# Mutating a minibinder against a CxC1-like cysteine cluster protein

The target was the CxC1-like cysteine cluster associated with KDZ transposases domain-containing protein from Hydnum rufescens UP504, or possibly one domain of it.

Target sequence: MQAHHWSTSVLPALIRPYMRFQREHSGAYQAEEQSWFICKCGSQHHSLEVVCVHMECVKDITLDICKCRPAPVQLVQCGFFPCSLVHPALAVSLNMLEFIAELFLHIAPNERGWAATLVKYLKACRYCFVTADLFRHHFANALAHYQQLVRLVNAEVEKLVDCLQALLSGEDCVAPQLDKTTSVNG

Starting binder: NDDDDDDDDDEALIARAEAQLRALRNQLKRAEPIEPHPDLTPEQKEMVADAIAQIRLLMRRVRRLLRQ

Predicted complex (target, then binder):
């Protein structure tokens, strides 16, 4: 149920915000205050507090959300990835997810070990936010969907470059290639 | 070689990474001239800028992998 909602509505909406964040904030950890505005659709705004987890600290941020600016989109614009869909109470930094995805190419993946280590480390730094078990579930879910987002982004980049290059050159008349092997016999 | 397939796997990994870098470089060469094109809408210009940034980020990661 939730995995279907992630892939059909949430992740597609994150493609452009993620690409923009990467362009504007390359490699930086950030929590940025969003400017508040009223959407033309007339929807109401409300505030949502989100616990945002970095490698070395935990920060609370407040989002002004509406139908046009849902929480997952705003979180990605601030450099975080939501751990749940509707009203994310917890998010992890995009830089953490990128680092861990890279780390797991070099060691056997171990989300349970990472989550336990991070919660314990942050508690030693006086940041208490969730139990290690709860964080483990949220982190594993976030990492999986983050990796799916990255795949969607890469596919979108490839399609965009091909599409615009063809449009601007005016030459991409794709005629179906009839199978020449069938014509050998008549 | 009794040491196992590690050397062959490393050589294959390096070859794949070099091919990926070449493909990304070619993609960048195709994308960069599009960005200043006068017929693009403002939205298309932002989309291309975003795409170029993604290509460059991927190239950086592949280059780092090759240095290992």
């Amino acid at each position: 149920m939730q995995a279907h909602h992630w892939s059909t509505s949430v992740l597609p909406a994150l493609i452009r915000p993620y690409m923009r964040f990467q362009r504007e904030h390359s490699g930086a950890y950030q929590a940025e205050e969003q400017s508040w505005f009223i959407c033309k659709c007339g929807s109401q705004h409300h505030s949502l507090e989100v616990v945002c987890v970095h490698m070395e600290c935990v920060k609370d941020i407040t989002l002004d959300i509406c139908k046009c600016r849902p929480a997952p989109v705003q979180l990605v614009q601030c450099g975080f990835f939501p751990c749940s869909l509707v009203h994310p109470a917890l998010a992890v930094s995009l830089n953490m997810l990128e680092f861990i995805a890279e780390l797991f190419l070099h060691i056997a993946p171990n989300e349970r070990g990472w989550a336990a280590t991070l919660v314990k480390y942050l508690k030693a730094c006086r940041y208490c936010f969730v139990t290690a078990d709860l964080f483990r579930h949220h982190f594993a879910n976030a990492l999986a969907h983050y990796q799916q987002l990255v795949r969607l982004v890469n596919a979108e980049v490839e399609k965009l470059v091909d599409c615009l290059q063809a449009l601007l050159s005016g030459e991409d008349c794709v005629a179906p290639q009839l199978d020449k092997t069938t014509s050998v016999n008549g | 070689n009794d040491d196992d397939d590690d050397d062959d796997d490393d050589e294959a990994l390096i070859a794949r990474a070099e091919a990926q870098l070449r493909a990304l470089r070619n993609q960048l060469k195709r994308a960069e001239p599009i960005e200043p094109h006068p017929d693009l809408t403002p939205e298309q210009k932002e989309m291309v800028a975003d795409a170029i940034a993604q290509i460059r980020l991927l190239m950086r990661r592949v280059r780092r992998l090759l240095r290992q």

All structures and outcomes here are a model's predictions, plausible but unverified by experiment.

## The first helix and the loop

Consider Q27I+H37Y+L40F+E43I. Predicted affinity fell sharply relative to the reference, the best design so far and initially the starting binder. The binder's His37 and Leu40 had rested against target Leu168, while its Gln27 and Glu43 only grazed the target. Larger loop side chains may have fitted poorly, but the variant had no reliable pose to inspect.

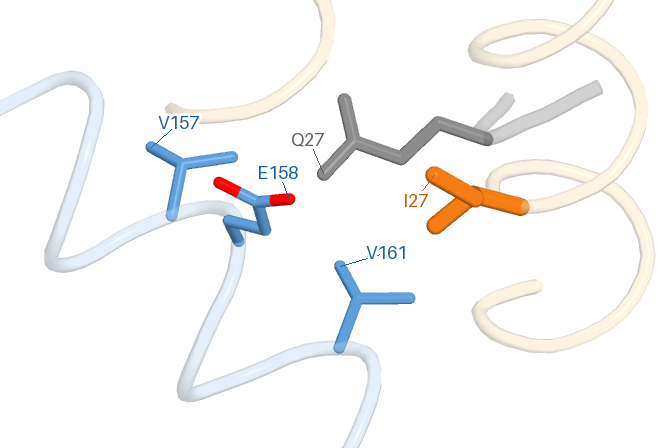
Q27I overlaid on the reference pose near target Val157, Glu158 and Val161, with the old side chain gray, the new one orange and target residues blue. Here and below, any dashes link polar atoms that lie close in one sampled model; the text counts only contacts that most of the models share.

Predicted binding by the R30K+I34L variant resembled that of the reference, which was retained. Like arginine, binder Lys30 formed a salt bridge with target Asp162, though it lost the hydrogen bond to Gln165. Binder Leu34 kept target Leu164 and exchanged Gln165 for Val161. Preserving charge and hydrophobicity apparently sufficed.

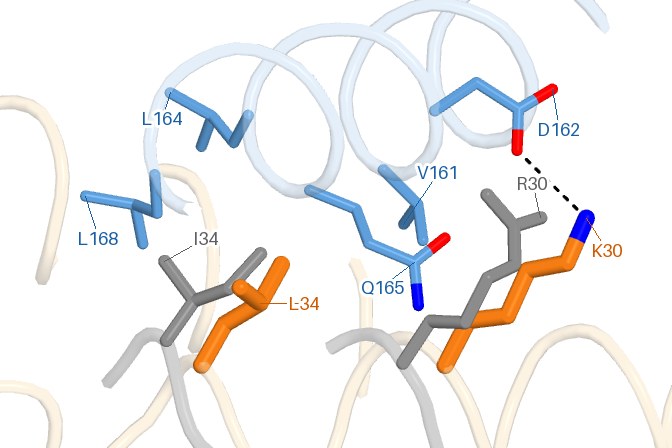
R30K+I34L beside target Val161, Asp162, Leu164 and Gln165.

## The second helix and its flanks

D39E+E46M+M47R+D50Q produced much looser predicted binding. The binder's Glu46 and Asp50 had paired with the target's cluster of Arg16, Arg20 and Arg23. Removing both charges while placing an arginine near target Arg16 probably opposed this positive patch, although the new pose was uncertain.

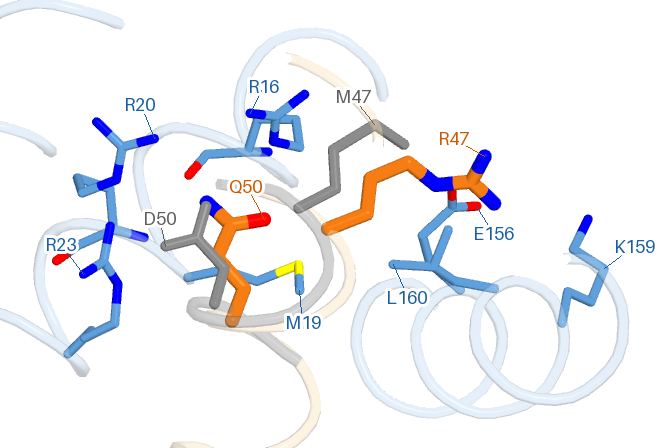
M47R+D50Q overlaid on the reference pose near target Arg16, Arg20 and Arg23.

According to the model, I34A+Q54M+I55V+L57V greatly decreased binding. Binder Ile34, Ile55 and Leu57 had contacted target Leu164, Val157 and Gln22, respectively. Shortening them may have left gaps, but no dependable structure emerged to show this or the fit of binder Met54.

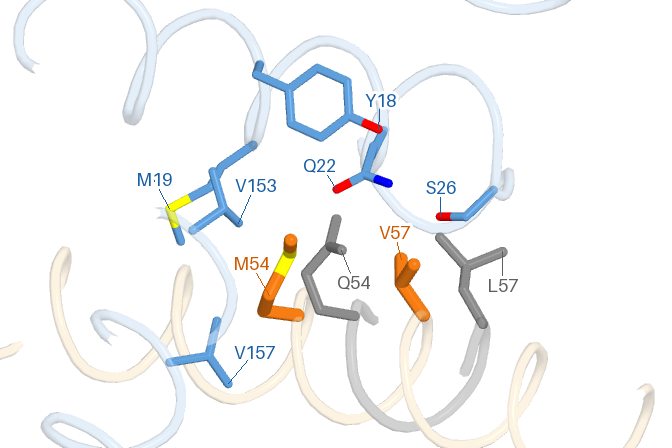
Q54M+L57V near target Met19, Gln22, Val153 and Val157.

Under I34V+D50W+Q54L+L65S, the interface was expected to become far weaker, and its geometry was unresolved. A bulky, neutral tryptophan could not maintain binder Asp50's salt bridges to the target arginines, though the other mutations may also have contributed.

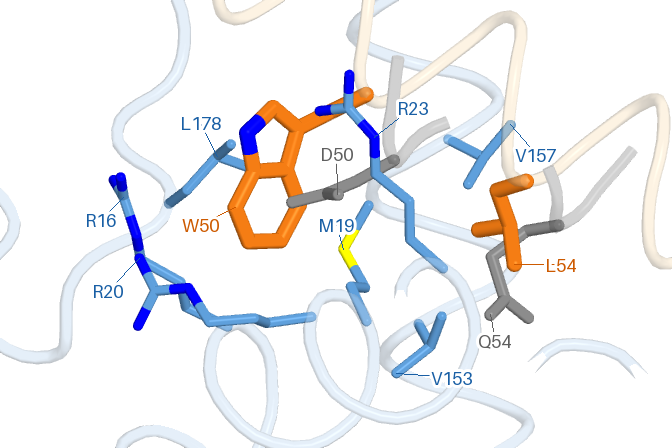
D50W+Q54L near target Arg16, Met19, Arg20 and Val157.

Consider Q27Y+M47Q+A49Q+I55T. Predicted affinity dropped steeply, and the model could not place the binder with confidence. Binder Met47 had lain against target Arg16 and Leu160, and binder Ile55 against target Val157. More polar replacements perhaps covered these surfaces less well.

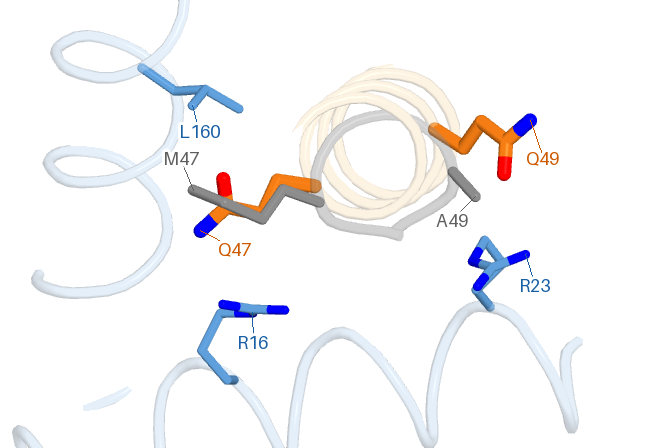
M47Q+A49Q near target Arg16, Arg23 and Leu160.

Modelled binding by the E46D+M47F+A51S+I55L variant trailed far behind the reference. Binder Ala51 and Ile55 had both met target Val157, so a hydroxyl and altered branching may have disturbed a close fit. Without a trustworthy pose, the cause remained open.

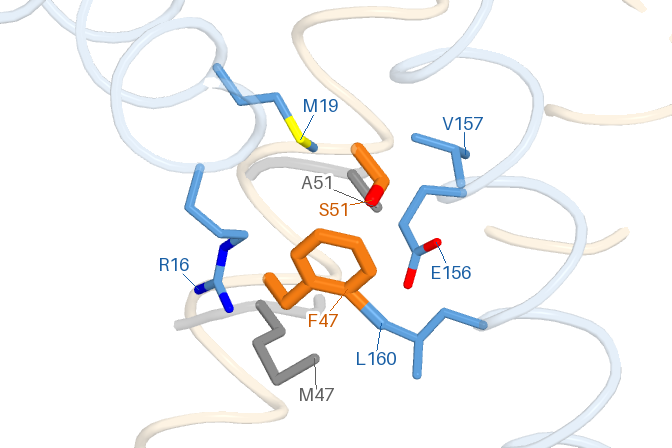
M47F+A51S near target Arg16, Val157 and Leu160.

I34V+H37N+D50S+L58K produced looser predicted binding and no clear pose. The mutations removed binder Asp50's charge and shrank side chains that had met target Leu164 and Leu168. Either change could have cost binding.

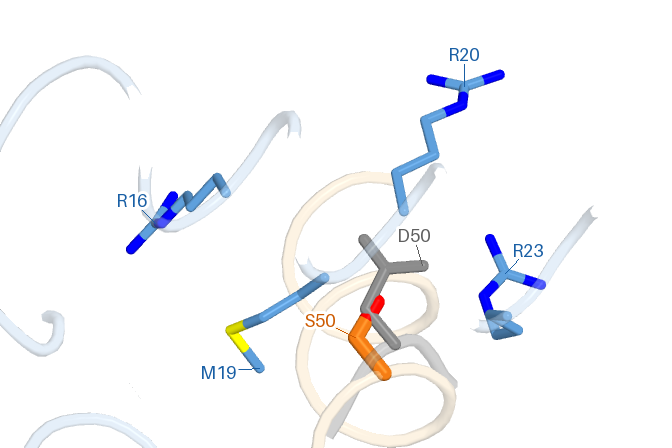
D50S near target Arg16, Met19, Arg20 and Arg23.

According to the model, Q27R+R61Y decreased binding. Binder Gln27 had been marginal, whereas binder Arg61 had formed a salt bridge with target Glu98. Tyrosine could not supply that charge, but the uncertain pose left both mutations suspect.

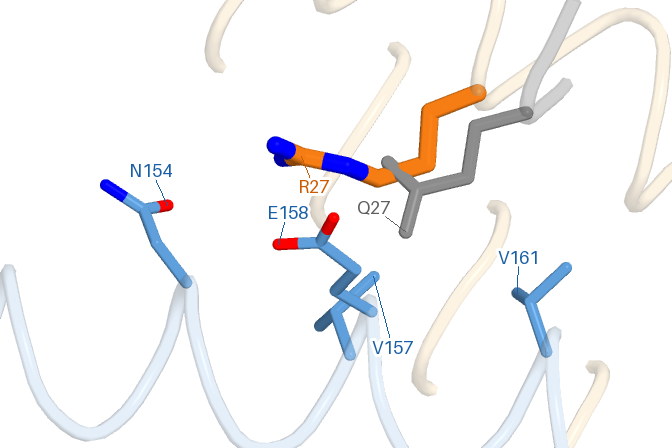
Q27R near target Val157, Glu158 and Val161.

## Charged edges and the hydrophobic center

Under R30F+D50E, the predicted interface became much weaker, with no settled arrangement. Phenylalanine could not reproduce binder Arg30's bonds to target Asp162 and Gln165. Binder Glu50 stayed acidic, but its extra length may have misaligned it with the target arginines.

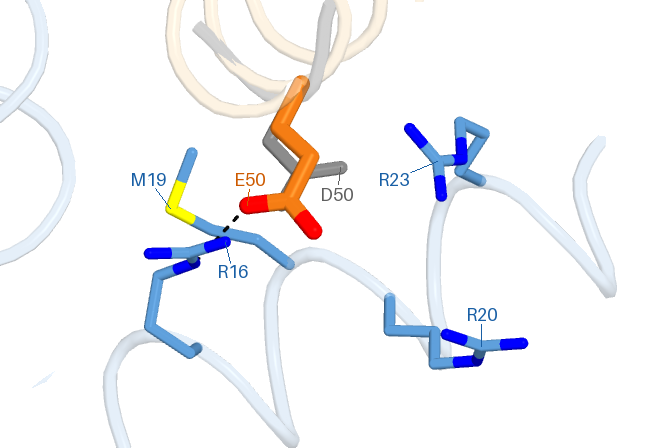
D50E near target Arg16, Met19, Arg20 and Arg23.

Consider E46Q+A51Q+Q54Y+R61F. Computed affinity was greatly lowered, and the pose was unreliable. The binder lost charges that had paired with target Arg20, Arg23 and Glu98, and its larger Gln51 may have crowded target Val157. These changes obscured the effect of binder Tyr54.

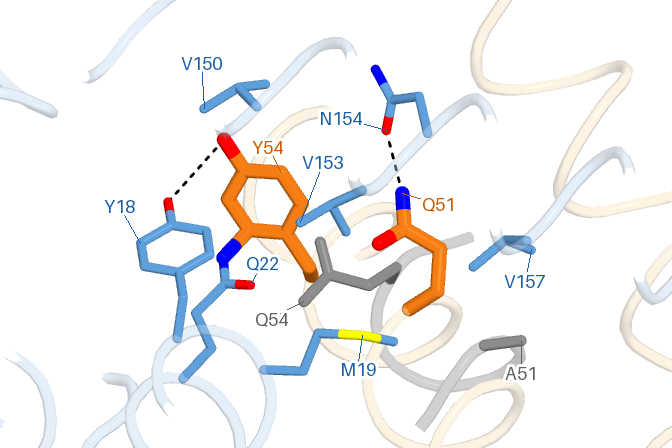
A51Q+Q54Y near target Tyr18, Gln22, Val153 and Val157.

Predicted binding by the L13R+Q54W variant far surpassed that of the reference, and it became the new reference. Binder Gln54 had touched target Met19, Gln22, Val153 and Val157. Tryptophan gave up Met19, kept the rest, reached Tyr18 and Val150, and formed a hydrogen bond with Asn154. Its broad ring and polar NH seemed suited to this largely hydrophobic site. Binder residue 13 made no lasting contact before or after, but neither mutation was tested alone.

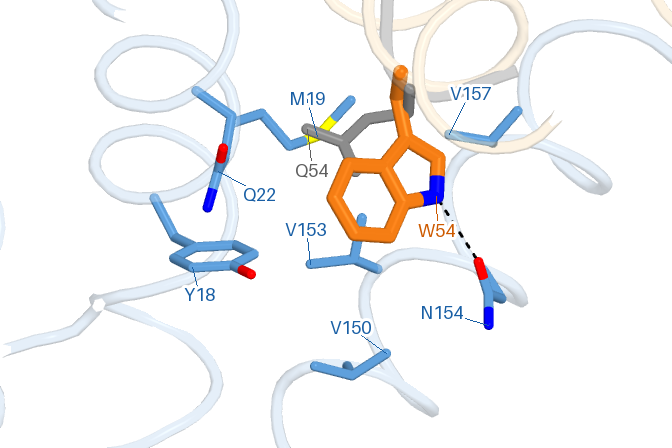
Q54W among target Tyr18, Gln22, Val150, Val153, Asn154 and Val157.

## Around the target's arginine cluster and Val161

A31E+E46L produced looser predicted binding in a different pose. Binder Ala31 had touched target Val161, and binder Glu46 had paired with target Arg23; neither replacement held a stable contact. A charge facing a hydrophobic surface and a leucine facing a charged one were both plausible mismatches.

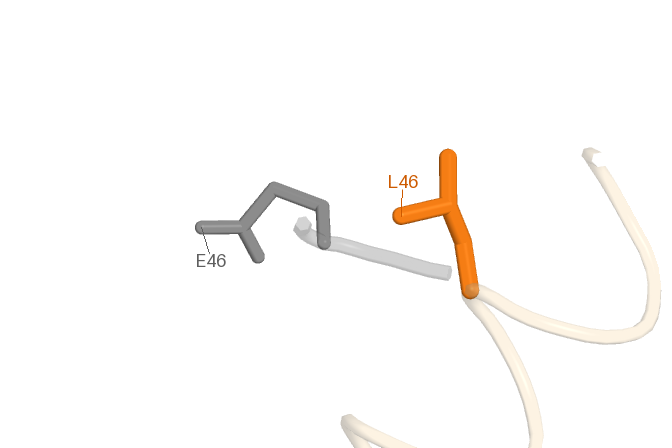
E46L with the binders superimposed and no target residue near enough to draw.

According to the model, R30M+I34T+H37Q+L65Q strongly decreased binding, leaving the pose in doubt. The binder lost the charge that had paired with target Asp162, and polar threonine replaced its Ile34 against target Leu164 and Leu168. Both may have loosened this end of the interface.

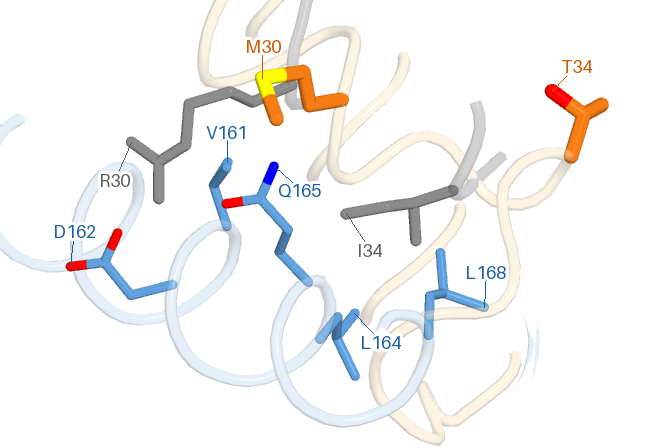
R30M+I34T overlaid on the reference pose near target Asp162, Leu164, Gln165 and Leu168.

Under R30F+E43I+M47E+I55R, the interface was predicted to become far weaker. Binder Arg30's charge was again removed, and an arginine replaced binder Ile55 beside hydrophobic target Val157. Binder Glu47 might have complemented target Arg16, but there was no credible pose in which to check.

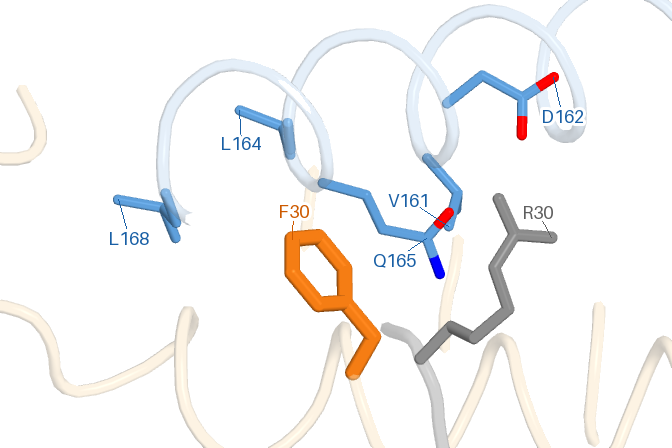
R30F near target Val161, Asp162 and Gln165.

Consider D39G+E46D. Predicted affinity was essentially unchanged, so the reference stood. Binder Asp46 kept the salt bridge to target Arg23 and added one to Arg20, while binder residue 39 stayed clear of the target. Either acid thus seemed acceptable at position 46, and extra contacts did not guarantee a gain.

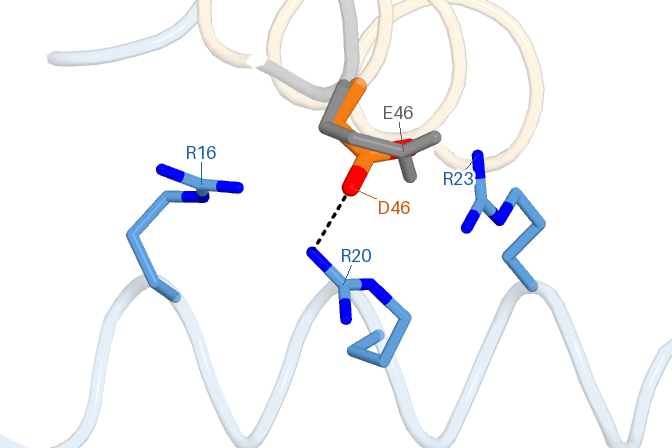
E46D near target Arg16, Arg20 and Arg23.

Predicted binding by the M47D+V48I+A53F+L65V variant surpassed that of the reference, and all these mutations were kept. Binder Asp47 retained contact with target Leu160 and formed a salt bridge with Arg16, which binder Asp50 relinquished. Binder Ile48 settled against target Leu164, which valine had only brushed. Binder Phe53 extended alanine's contact with target Arg23 to Gln22 and Ser26, while binder Leu57 lost Gln22 and Val65 made no lasting contact. Charge matching and fuller packing may both have helped, but their shares could not be separated.

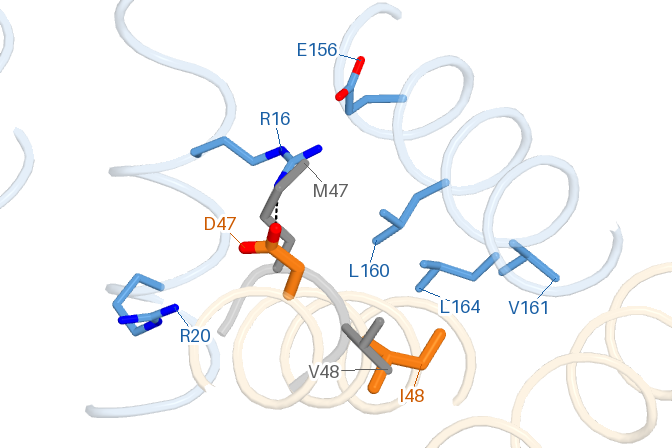
M47D+V48I near target Arg16, Leu160 and Leu164.

## What this target wants from a binder

The best design carried L13R+M47D+V48I+A53F+Q54W+L65V and was predicted to bind far better than the starting binder, with a confidently modelled interface.

Final binder: NDDDDDDDDDEARIARAEAQLRALRNQLKRAEPIEPHPDLTPEQKEDIADAIFWIRLLMRRVRRVLRQ

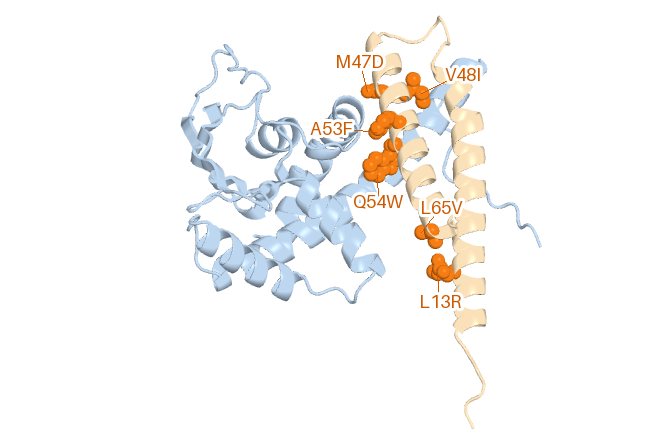
The final complex, with the target pale blue, the binder pale orange and side chains that differ from the start as orange spheres.

The predictions favored a hydrophobic center bordered by complementary charges. In the best binder, Trp54 lay among target Tyr18, Val150, Val153 and Val157, and Phe53 spread over target Gln22, Arg23 and Ser26. Small Ala31 and Ala51, with aliphatic residues at binder positions 34, 40, 48 and 55, covered the target's stripe from Val157 to Leu168, aided by binder His37.

Acids at binder positions 46, 47 and 50 suited the target arginines, with either acid tolerated at 46. Arginine or lysine at binder position 30 matched target Asp162, and binder Arg61 matched target Glu98.

The predictions disfavored variants that neutralized these charges, trimmed the aliphatic side chains, or put polar groups against target Val157 and Val161. Because every trial combined mutations, these preferences were inferences rather than isolated effects.